Interviewer: The target is a diguanylate cyclase from Dermacoccaceae, possibly just one domain of it: MTNLHTKTAARPLEELETSVLFDVASQAATELGGTYIWLEDHACDVQEAHRWRDADSQLQLERRALHPDDRTSVIAAVRRWGSERRRLDEQHGLR

The starting nanobody, numbered sequentially along its chain, is: DVQLQASGGGSVQAGGSLRLSCVASQNSISLYLAGWYRQVPGSQRERVALIYEDIKVYAGSVEGRFTISRDNAKNSIYLQMNNLKPEDSAVYYCRAYDGGSYWGQGTQVTVSS

Structure prediction before any mutation:
């Protein structure tokens, strides 16, 4: 078994200029926050609504703590926030 | 030759629409991280839009009017440009990041008042 093609391009995010990379992370956070707000607004009960509100509050704290020059943290944020948003949107029939 | 081929430019009246296309040679350049830039003579190229996976970012001057998209089956990205303004007149270039930066040739967009 020697013919293994990995499609995960060797990290195209590392090739972005720092300001562009940060813009991508900012957009990923905005989209995940939008999903959290939608889920809060459509929650079945108050406890569920509070969980989504708390998730959005935590996201905003993480977003504000993110330093553009810490490229490793910014790249991790792009991946984590993007993956979580996609998971939630698929799970709830959004997008 | 392994290249990005941009097309779809033209002349349009203000308020009109255009759709730009950029095709990558099959099996040569990934458009997973790619975008559109534009340049007016005498100025530097400026980023207009960029796509990474399903995340899309735009320059503030075009947000709400332009939409970037990707079709993986056709190895293509697109820029749908709506509500065009004379200020959008420029040569538009596509760019891909795949172990380096790759540029298409430009396509002229001209928006008349």
């Amino acid at each position: 078994m020697t013919n293994l093609h990995t499609k995960t391009a060797a990290r195209p995010l590392e090739e972005l200029e720092t300001s562009v990379l940060f813009d991508v992370a900012s957009q990923a956070a905005t989209e995940l926050g939008g999903t959290y707000i939608w889920l809060e607004d459509h929650a079945c009960d108050v406890q569920e609504a509070h969980r989504w509100r708390d998730a959005d509050s935590q996201l905003q704290l993480e977003r504000r703590a993110l330093h553009p020059d810490d490229r490793t943290s910014v790249i991790a944020a792009v991946r984590r926030w993007g993956s979580e948003r996609r998971r939630l949107d698929e799970q709830h029939g959004l997008r | 030759d392994v290249q990005l081929q941009a097309s779809g430019g033209g002349s349009v009246q203000a308020g009109g629409s255009l759709r730009l296309s950029c095709v990558a040679s099959q099996n040569s350049i990934s458009l997973y991280l790619a975008g559109w830039y534009r340049q007016v003579p005498g100025s530097q190229r400026e980023r207009v839009a960029l796509i990474y996976e399903d995340i899309k970012v735009y320059a503030g001057s075009v947000e709400g009017r332009f939409t970037i998209s990707r079709d993986n089956a056709k190895n293509s990205i697109y820029l749908q440009m709506n509500n065009l303004k004379p200020e959008d007149s420029a040569v538009y270039y596509c760019r891909a990041y795949d172990g380096g930066s790759y540029w298409g040739q430009g396509t002229q967009v001209t928006v008349s008042s």

Designer: Every structure, gain, loss and neutral effect here is computed rather than measured.

Interviewer: The first step makes I55V, K56H and D98N. The binder's Ile55, in CDR2, packs against the target's Val24, Gln27 and Ala28, Lys56 grazes Gln27 and Glu31, and Asp98, in CDR3, has a backbone hydrogen bond to Glu15. How would you describe the impact on binding?

Designer: Strongly negative, most likely, so the starting design stays. His56 and Asn98 keep the old contacts, but Val55 reaches only Gln27. The shorter side chain may be responsible, though this step doesn't isolate it.

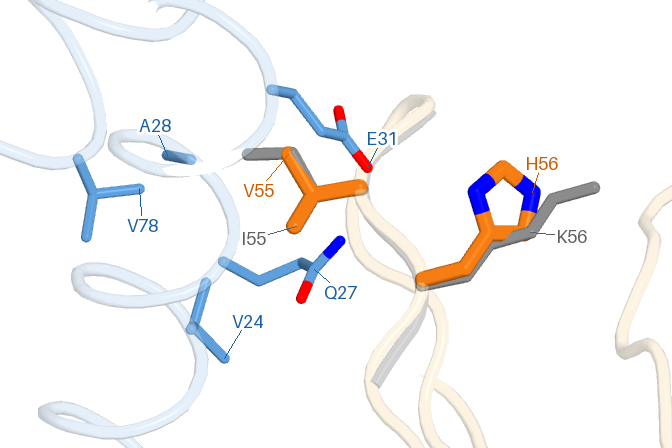
I55V and K56H near the target's Val24, Gln27, Ala28 and Glu31, with old side chains gray, new ones orange and target residues blue. Here and below, any dashes link polar atoms that lie close in one sampled model; the description keeps to bonds found in a majority of the models.

Interviewer: Y97H changes a CDR3 tyrosine lying against the target's Glu15 and Leu16. Can you tell me whether it damages the interface?

Designer: No, binding likely holds, though the edit isn't kept. His97 still touches Leu16, which suggests the lost packing on Glu15 matters little.

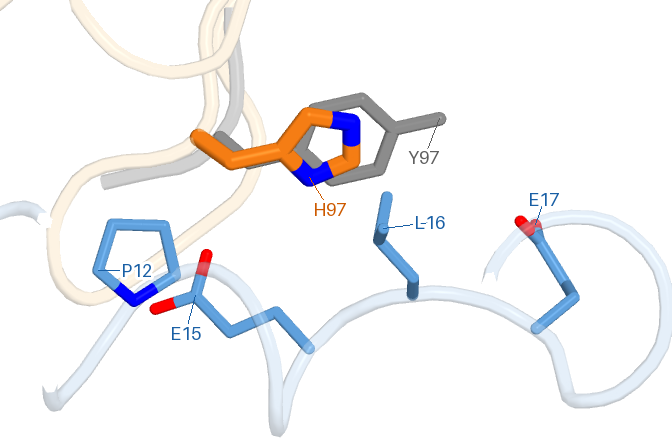
Y97H beside the target's Glu15 and Leu16.

Interviewer: K56R replaces the lysine that brushes the target's Gln27 and Glu31. Would that be a gain or a loss?

Designer: Neither one, by prediction, and Lys56 stays. Arginine keeps the positive charge and makes equally faint contact.

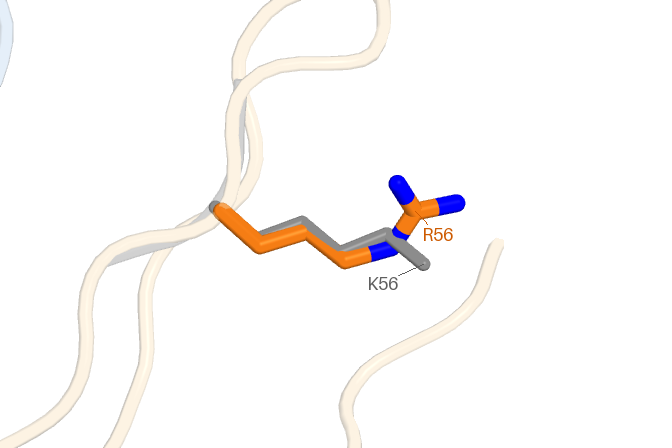
K56R, with no target residue close enough to be drawn.

Interviewer: Next come Y52K, E53D and Y97G. In CDR2, Tyr52 rests on the target's Leu13, Val24 and Val78, and Glu53 forms a salt bridge with Arg86. Tyr97 contacts Glu15 and Leu16. What is the impact?

Designer: Very negative, most likely, and all are dropped. The binder has no reliable modelled position. Putting a charge against hydrophobic residues while removing both aromatic rings could explain it, but the edits can't be separated.

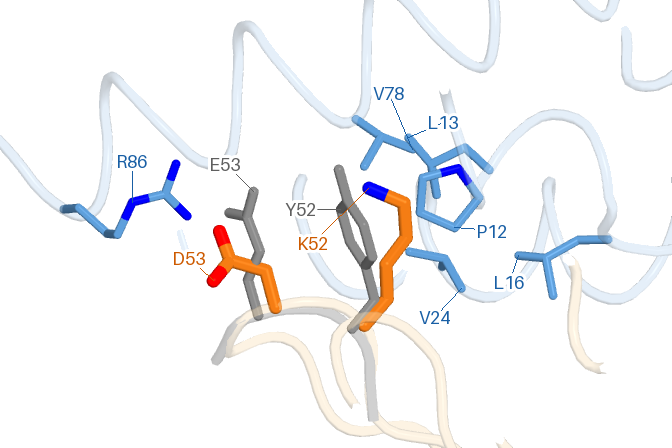
Y52K and E53D laid onto the earlier pose, near the target's Leu13, Val24, Val78 and Arg86.

Interviewer: L33D changes a CDR1 leucine that packs against the target's Pro12 and Leu16. Does it damage the interface?

Designer: No, it likely benefits binding, and this becomes the best design so far. The pose shifts, and Asp33 lies against the target's Ala10 and Arg11, with a salt bridge to Arg11 and a hydrogen bond to its backbone. The binder's Ser30 and Tyr52 gain hydrogen bonds to the backbones of Ala9 and Arg11, respectively. Securing this target loop apparently outweighs losing Tyr52's contact with Val78 and the salt bridges from the binder's Glu53 to Arg86 and Arg95 to Glu17.

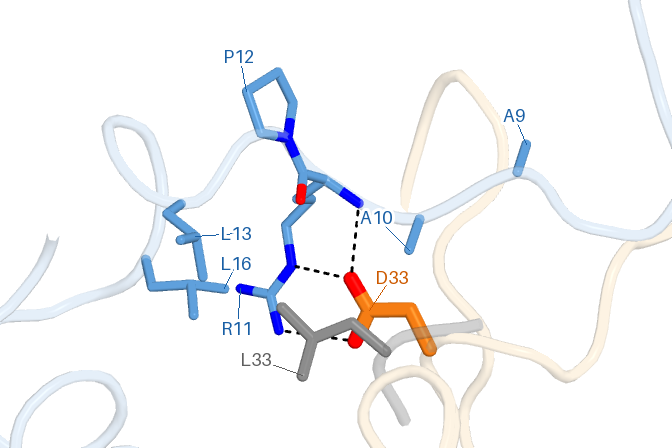
L33D among the target's Ala10, Arg11, Pro12 and Leu16.

Interviewer: On that design, take S28F, S30G and Y52F. In CDR1, Ser28 has no stable contact, while Ser30 hydrogen-bonds to the target's backbone at Lys7 and Ala9. Tyr52 bonds to Arg11's backbone and touches Ala10, Arg11, Leu13, Leu16 and Val24. Gain or loss?

Designer: A large predicted loss, so none is kept. Phe28 and Gly30 make no lasting contact, Phe52 retains only Leu13, Leu16 and Val24, and the binder's Asp33 lets go of Arg11. Removing the hydroxyls at 30 and 52 plausibly loosens the hold on the loop, since backbone groups need polar partners.

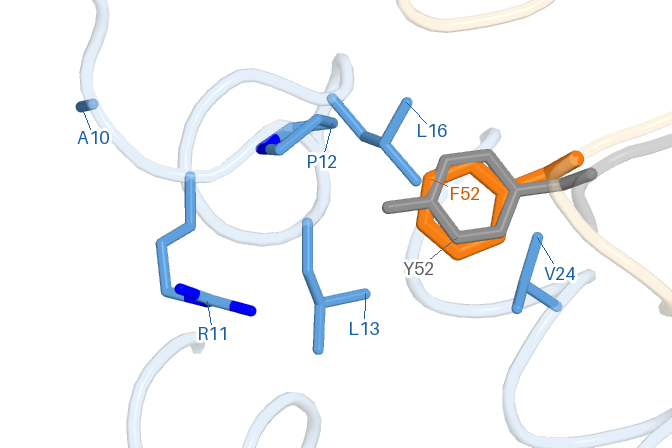
Y52F near the target's Ala10, Arg11, Leu13, Leu16 and Val24.

Interviewer: N27L, S28Y and Y32H all fall in CDR1. Asn27 touches the target's Lys7, Ser28 has no regular partner, and Tyr32 lies on Lys7 and Thr8. How would you describe their impact?

Designer: Strongly negative, most likely, and they are discarded. Leu27 and Tyr28 sit free of the target, and His32 meets Arg11 instead. The binder's Leu31 gains a backbone hydrogen bond with Arg11, but Ser30 loses its bond to Ala9, and Asp33 its bond to Arg11's backbone. The rearranged grip seems a poorer fit.

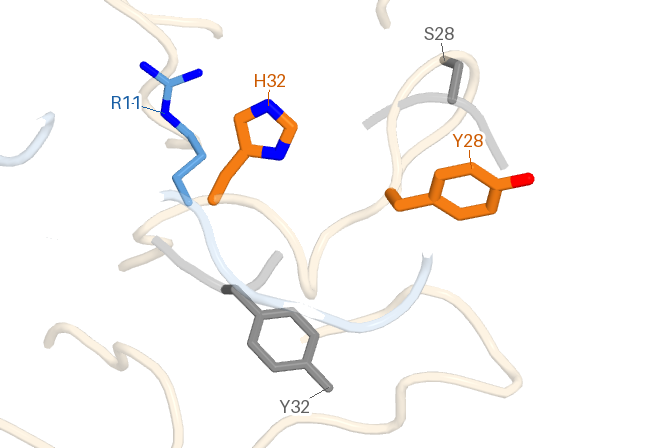
Y32H and S28Y near the target's Arg11, with the old binder laid onto the new pose.

Interviewer: Now I55V comes alone, where isoleucine covers the target's Val24, Gln27 and Ala28. Does it damage the interface?

Designer: Yes, binding likely suffers, so Ile55 stays. Valine keeps Val24 and Gln27 but misses Ala28. Being a carbon smaller, it probably covers too little of this helix.

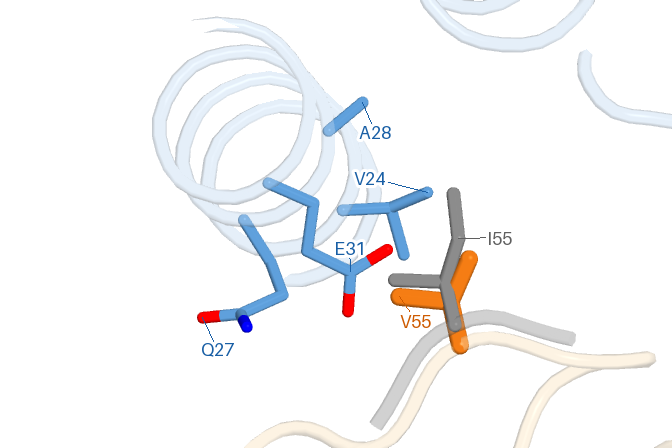
I55V against the target's Val24, Gln27 and Ala28.

Interviewer: D54L replaces a CDR2 aspartate that forms salt bridges with the target's Arg85 and Arg86. Would it be a gain or a loss?

Designer: A loss, as modelled, and it isn't adopted. Leu54 finds no stable partner, and the binder's Ser30 loses its hydrogen bond to Ala9. A neutral side chain can't pair with arginines, which is the likely cost.

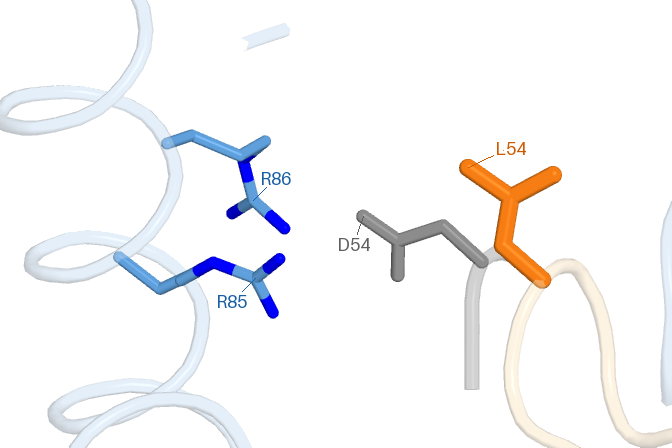
D54L near the target's Arg85 and Arg86.

Interviewer: V57E changes a CDR2 valine resting on the target's Asp23, Val24 and Gln27. What is its impact on binding?

Designer: Severely negative, most likely, so Val57 remains. No dependable pose emerges. Glutamate would bring a negative charge beside Asp23 and against hydrophobic Val24, and both are probably unfavorable.

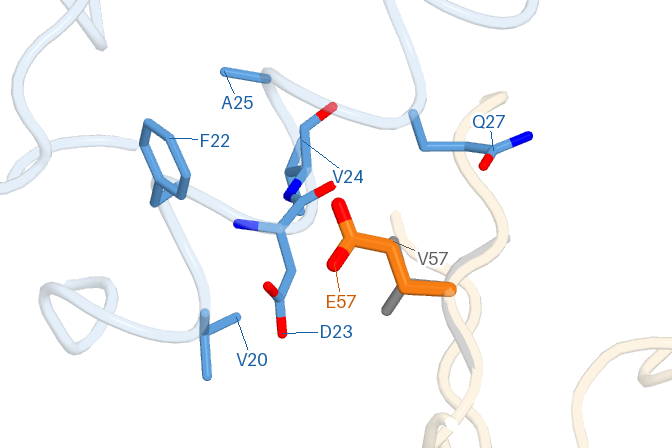
V57E laid onto the earlier pose, beside the target's Asp23, Val24 and Gln27.

Interviewer: Consider Y32D, Y52N and D98E. Tyr32 contacts the target's Lys7 and Thr8, Tyr52 spans from the Arg11 loop to Val24, and Asp98 just brushes Ala9. Do they damage the interface?

Designer: Yes, binding likely suffers badly, and they are set aside. The model can't place the binder with confidence. Swapping both tyrosines for small polar residues may remove too much packing surface, though no single edit can be blamed.

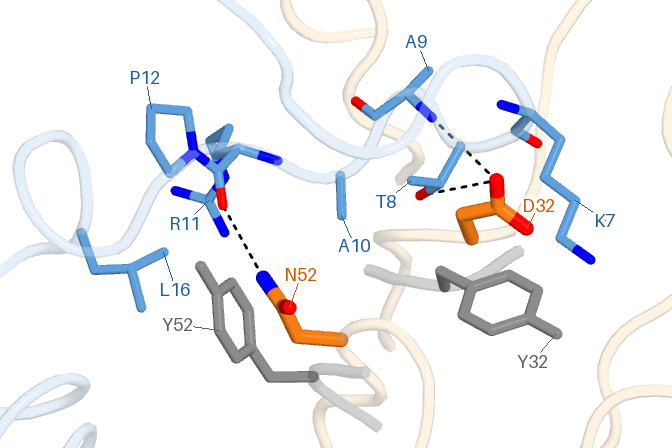
Y52N and Y32D near the target's Lys7, Thr8, Arg11 and Leu16.

Interviewer: Then there are N27W, Y32L and D33R. Asn27 touches the target's Lys7, Tyr32 touches Lys7 and Thr8, and Asp33 pairs with Arg11. Gain or loss?

Designer: A large loss is predicted, with the pose left uncertain, so nothing carries forward. Arg33 would face Arg11 with a like charge, a plausible cause, although the other edits could contribute.

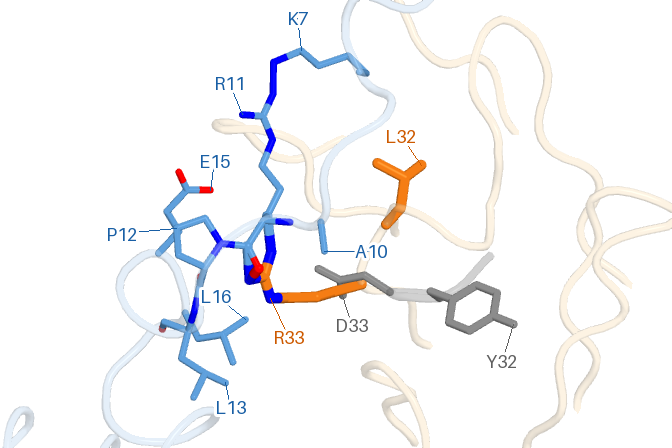
D33R and Y32L near the target's Lys7, Ala10 and Arg11.

Interviewer: What about D33S, Y52F and V57L? Asp33 and Tyr52 both hydrogen-bond to the target's Arg11 backbone, and Val57 sits on Asp23, Val24 and Gln27. How would you describe the impact?

Designer: Very negative, most likely, and none is retained. The pose moves, leaving Ser33 grazing Leu16 and Phe52 touching only Leu13, while Leu57 keeps valine's partners. The starting design's salt bridges to Arg86 and Glu17 return, but apparently can't make up for releasing Arg11.

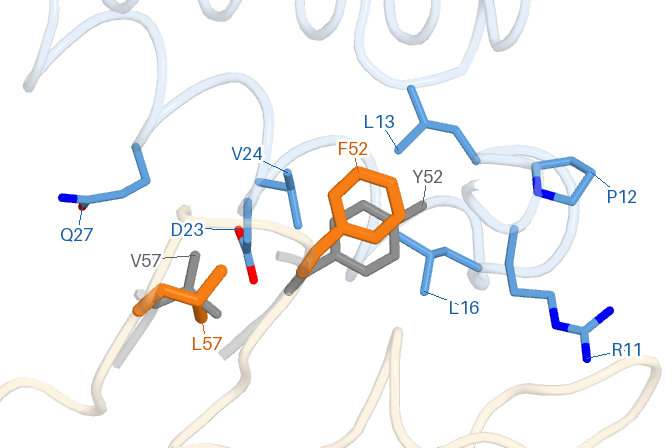
Y52F and V57L near the target's Arg11, Leu13, Asp23, Val24 and Gln27.

Interviewer: N27H changes only the asparagine lying against the target's Lys7. Does it damage the interface?

Designer: Yes, binding likely suffers a great deal, so Asn27 stays. There is no trustworthy pose, and the modest original contact doesn't explain so large an effect.

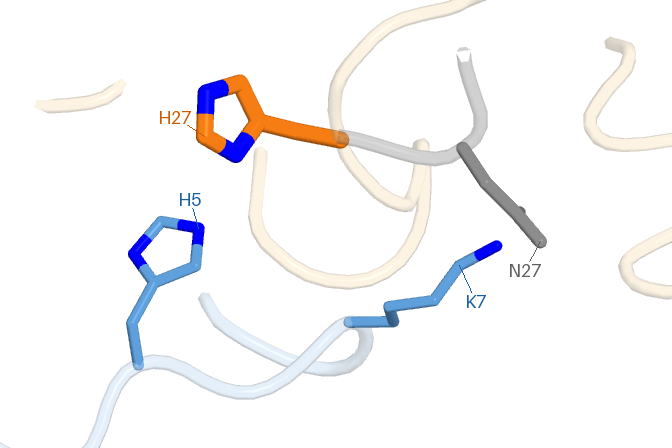
N27H laid onto the earlier pose, near the target's His5 and Lys7.

Interviewer: Take I55L, V57I and Y97E. Ile55 covers the target's Val24, Gln27 and Ala28, Val57 meets Asp23, Val24 and Gln27, and Tyr97 now lies on Arg11. Would they be a gain or a loss?

Designer: A predicted gain, and all three join the best design so far. Leu55 trades Val24 for Glu31 while keeping Gln27 and Ala28, and Ile57 has the same partners with an extra carbon. Glu97 rests on Arg11, where a negative charge may help, though no salt bridge appears. Better coverage of the helix may help too, but the credit belongs to the set.

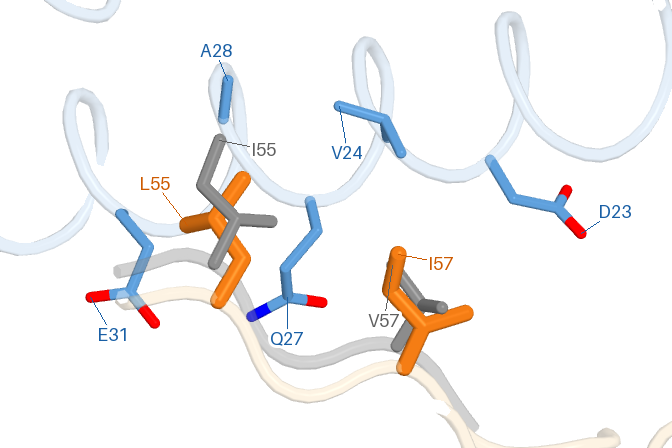
I55L and V57I along the target's Asp23, Val24, Gln27, Ala28 and Glu31.

Interviewer: From there come D33G, D54N and Y102Q. Asp33 pairs with the target's Arg11 and Asp54 with Arg85, while Tyr102, in CDR3, has no consistent contact. What is the impact?

Designer: Strongly negative, most likely, so they are dropped. None of the new residues holds onto the target, the pose shifts, and the binder's Ser30 leaves Lys7 and Thr8. Losing both acid-arginine pairings is the probable reason.

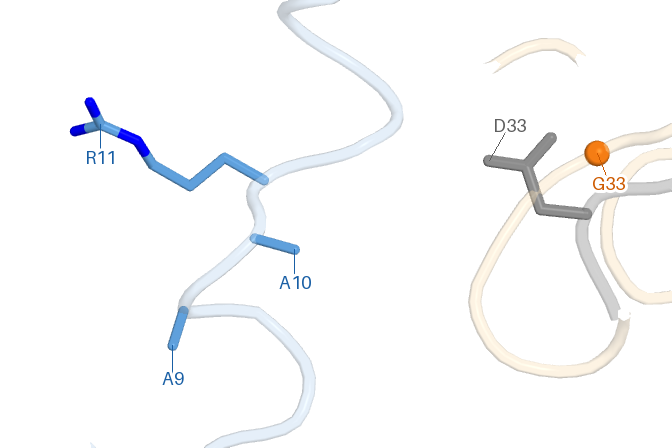
D33G beside the target's Ala9, Ala10 and Arg11.

Interviewer: K56T replaces a lysine that now only skims the target's Gln27. Does it damage the interface?

Designer: No, binding likely holds, and Lys56 stays in place. Threonine skims Gln27 too, and the binder's Ser30 stops touching Thr8 at little apparent cost. With arginine also tolerated, position 56 looks peripheral.

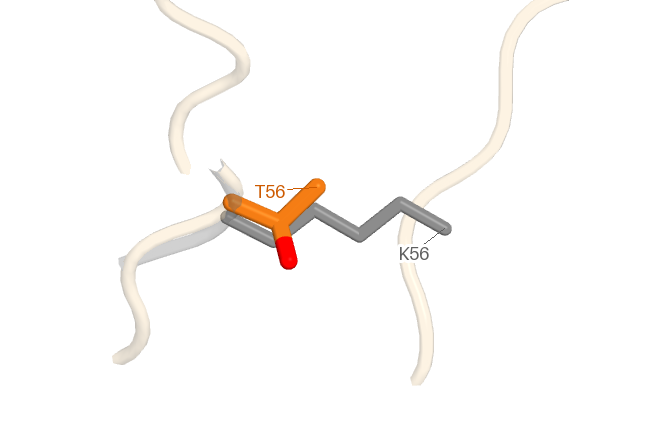
K56T, with no target residue near enough to be shown.

Interviewer: D33V changes only the aspartate that touches the target's Ala10 and bonds with Arg11. Gain or loss?

Designer: A large loss, by prediction, so Asp33 stays. Val33 settles on Leu16, as the original leucine did, the pose shifts, and the binder's Ser30 comes away from Lys7 and Thr8. The salt bridges to Arg86 and Glu17 reappear without rescuing it. This single edit suggests that Asp33 anchors the favored pose.

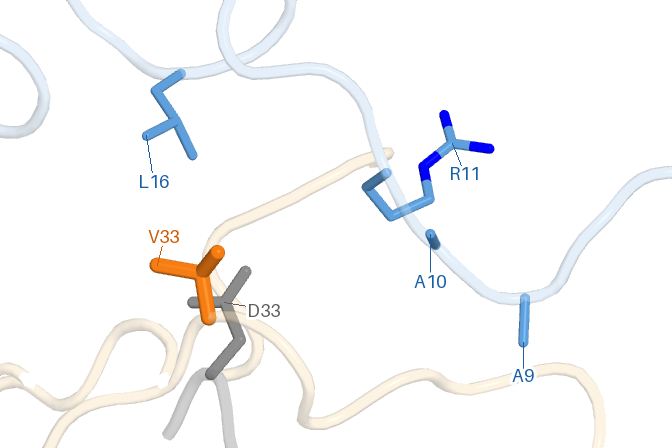
D33V near the target's Ala10, Arg11 and Leu16.

Interviewer: S30W, L31E and Y32D are neighbors in CDR1. Ser30 lies along the target's Lys7, Thr8 and Ala9, bonding to their backbone, Leu31 grazes Lys7, and Tyr32 touches Thr8. How would you describe the impact?

Designer: Very negative, most likely, and they aren't kept. Trp30 makes no lasting contact, Glu31 still only grazes Lys7, and Asp32 meets Ala10 instead. Tryptophan may be too bulky to replace serine's close hydrogen bonds, but its effect isn't isolated.

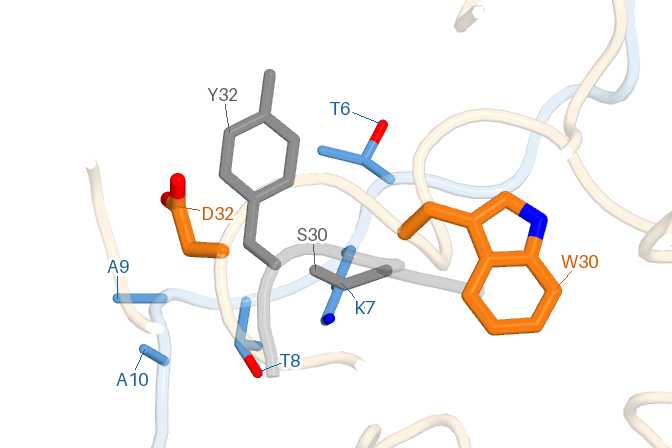
S30W and Y32D near the target's Lys7, Thr8, Ala9 and Ala10.

Interviewer: Which design is best overall?

Designer: The one with L33D, I55L, V57I and Y97E. It is predicted to bind far better than the start, with a confidently modelled interface.

Its sequence is: DVQLQASGGGSVQAGGSLRLSCVASQNSISLYDAGWYRQVPGSQRERVALIYEDLKIYAGSVEGRFTISRDNAKNSIYLQMNNLKPEDSAVYYCRAEDGGSYWGQGTQVTVSS

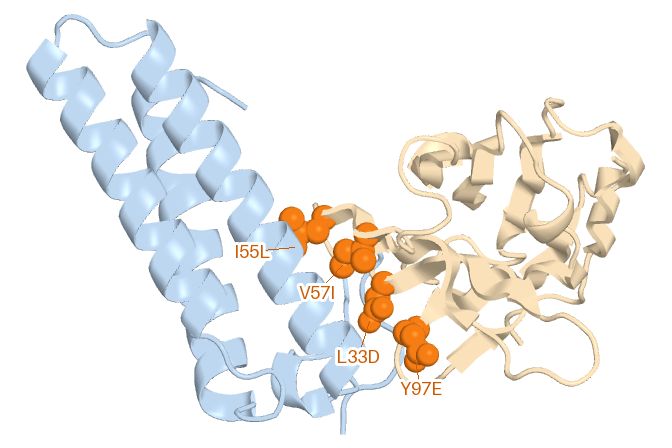
The whole final complex, with the target pale blue, the binder pale orange and side chains that differ from the start as orange spheres.

Interviewer: What does this target want from a binder?

Designer: The predictions favor a polar grip on the target's loop from Lys7 to Arg11. The clearest preference is for aspartate at binder position 33, paired with Arg11. Around it, Ser30 and Tyr52 hydrogen-bond to the loop's backbone, Tyr52 also covers the target's Leu13, Leu16 and Val24, and Tyr32 rests on Thr8, although those binder positions were only changed in combinations. Asn27, whose backbone bonds to Lys7, is worth keeping.

Against the target's helix from Asp23 to Glu31, they favor sizeable aliphatic side chains, such as leucine at 55 and isoleucine at 57. The binder's Asp54 supplies an acid for Arg85, and its framework Arg47 pairs with Asp23. Position 56 looks flexible, and glutamate at 97 fits the best design without being shown to help alone.

They argue against giving up the acid at 33 or 54, shrinking 55 to valine, putting a negative charge at 57, placing histidine at 27, and combinations that strip the hydroxyls from 30 and 52.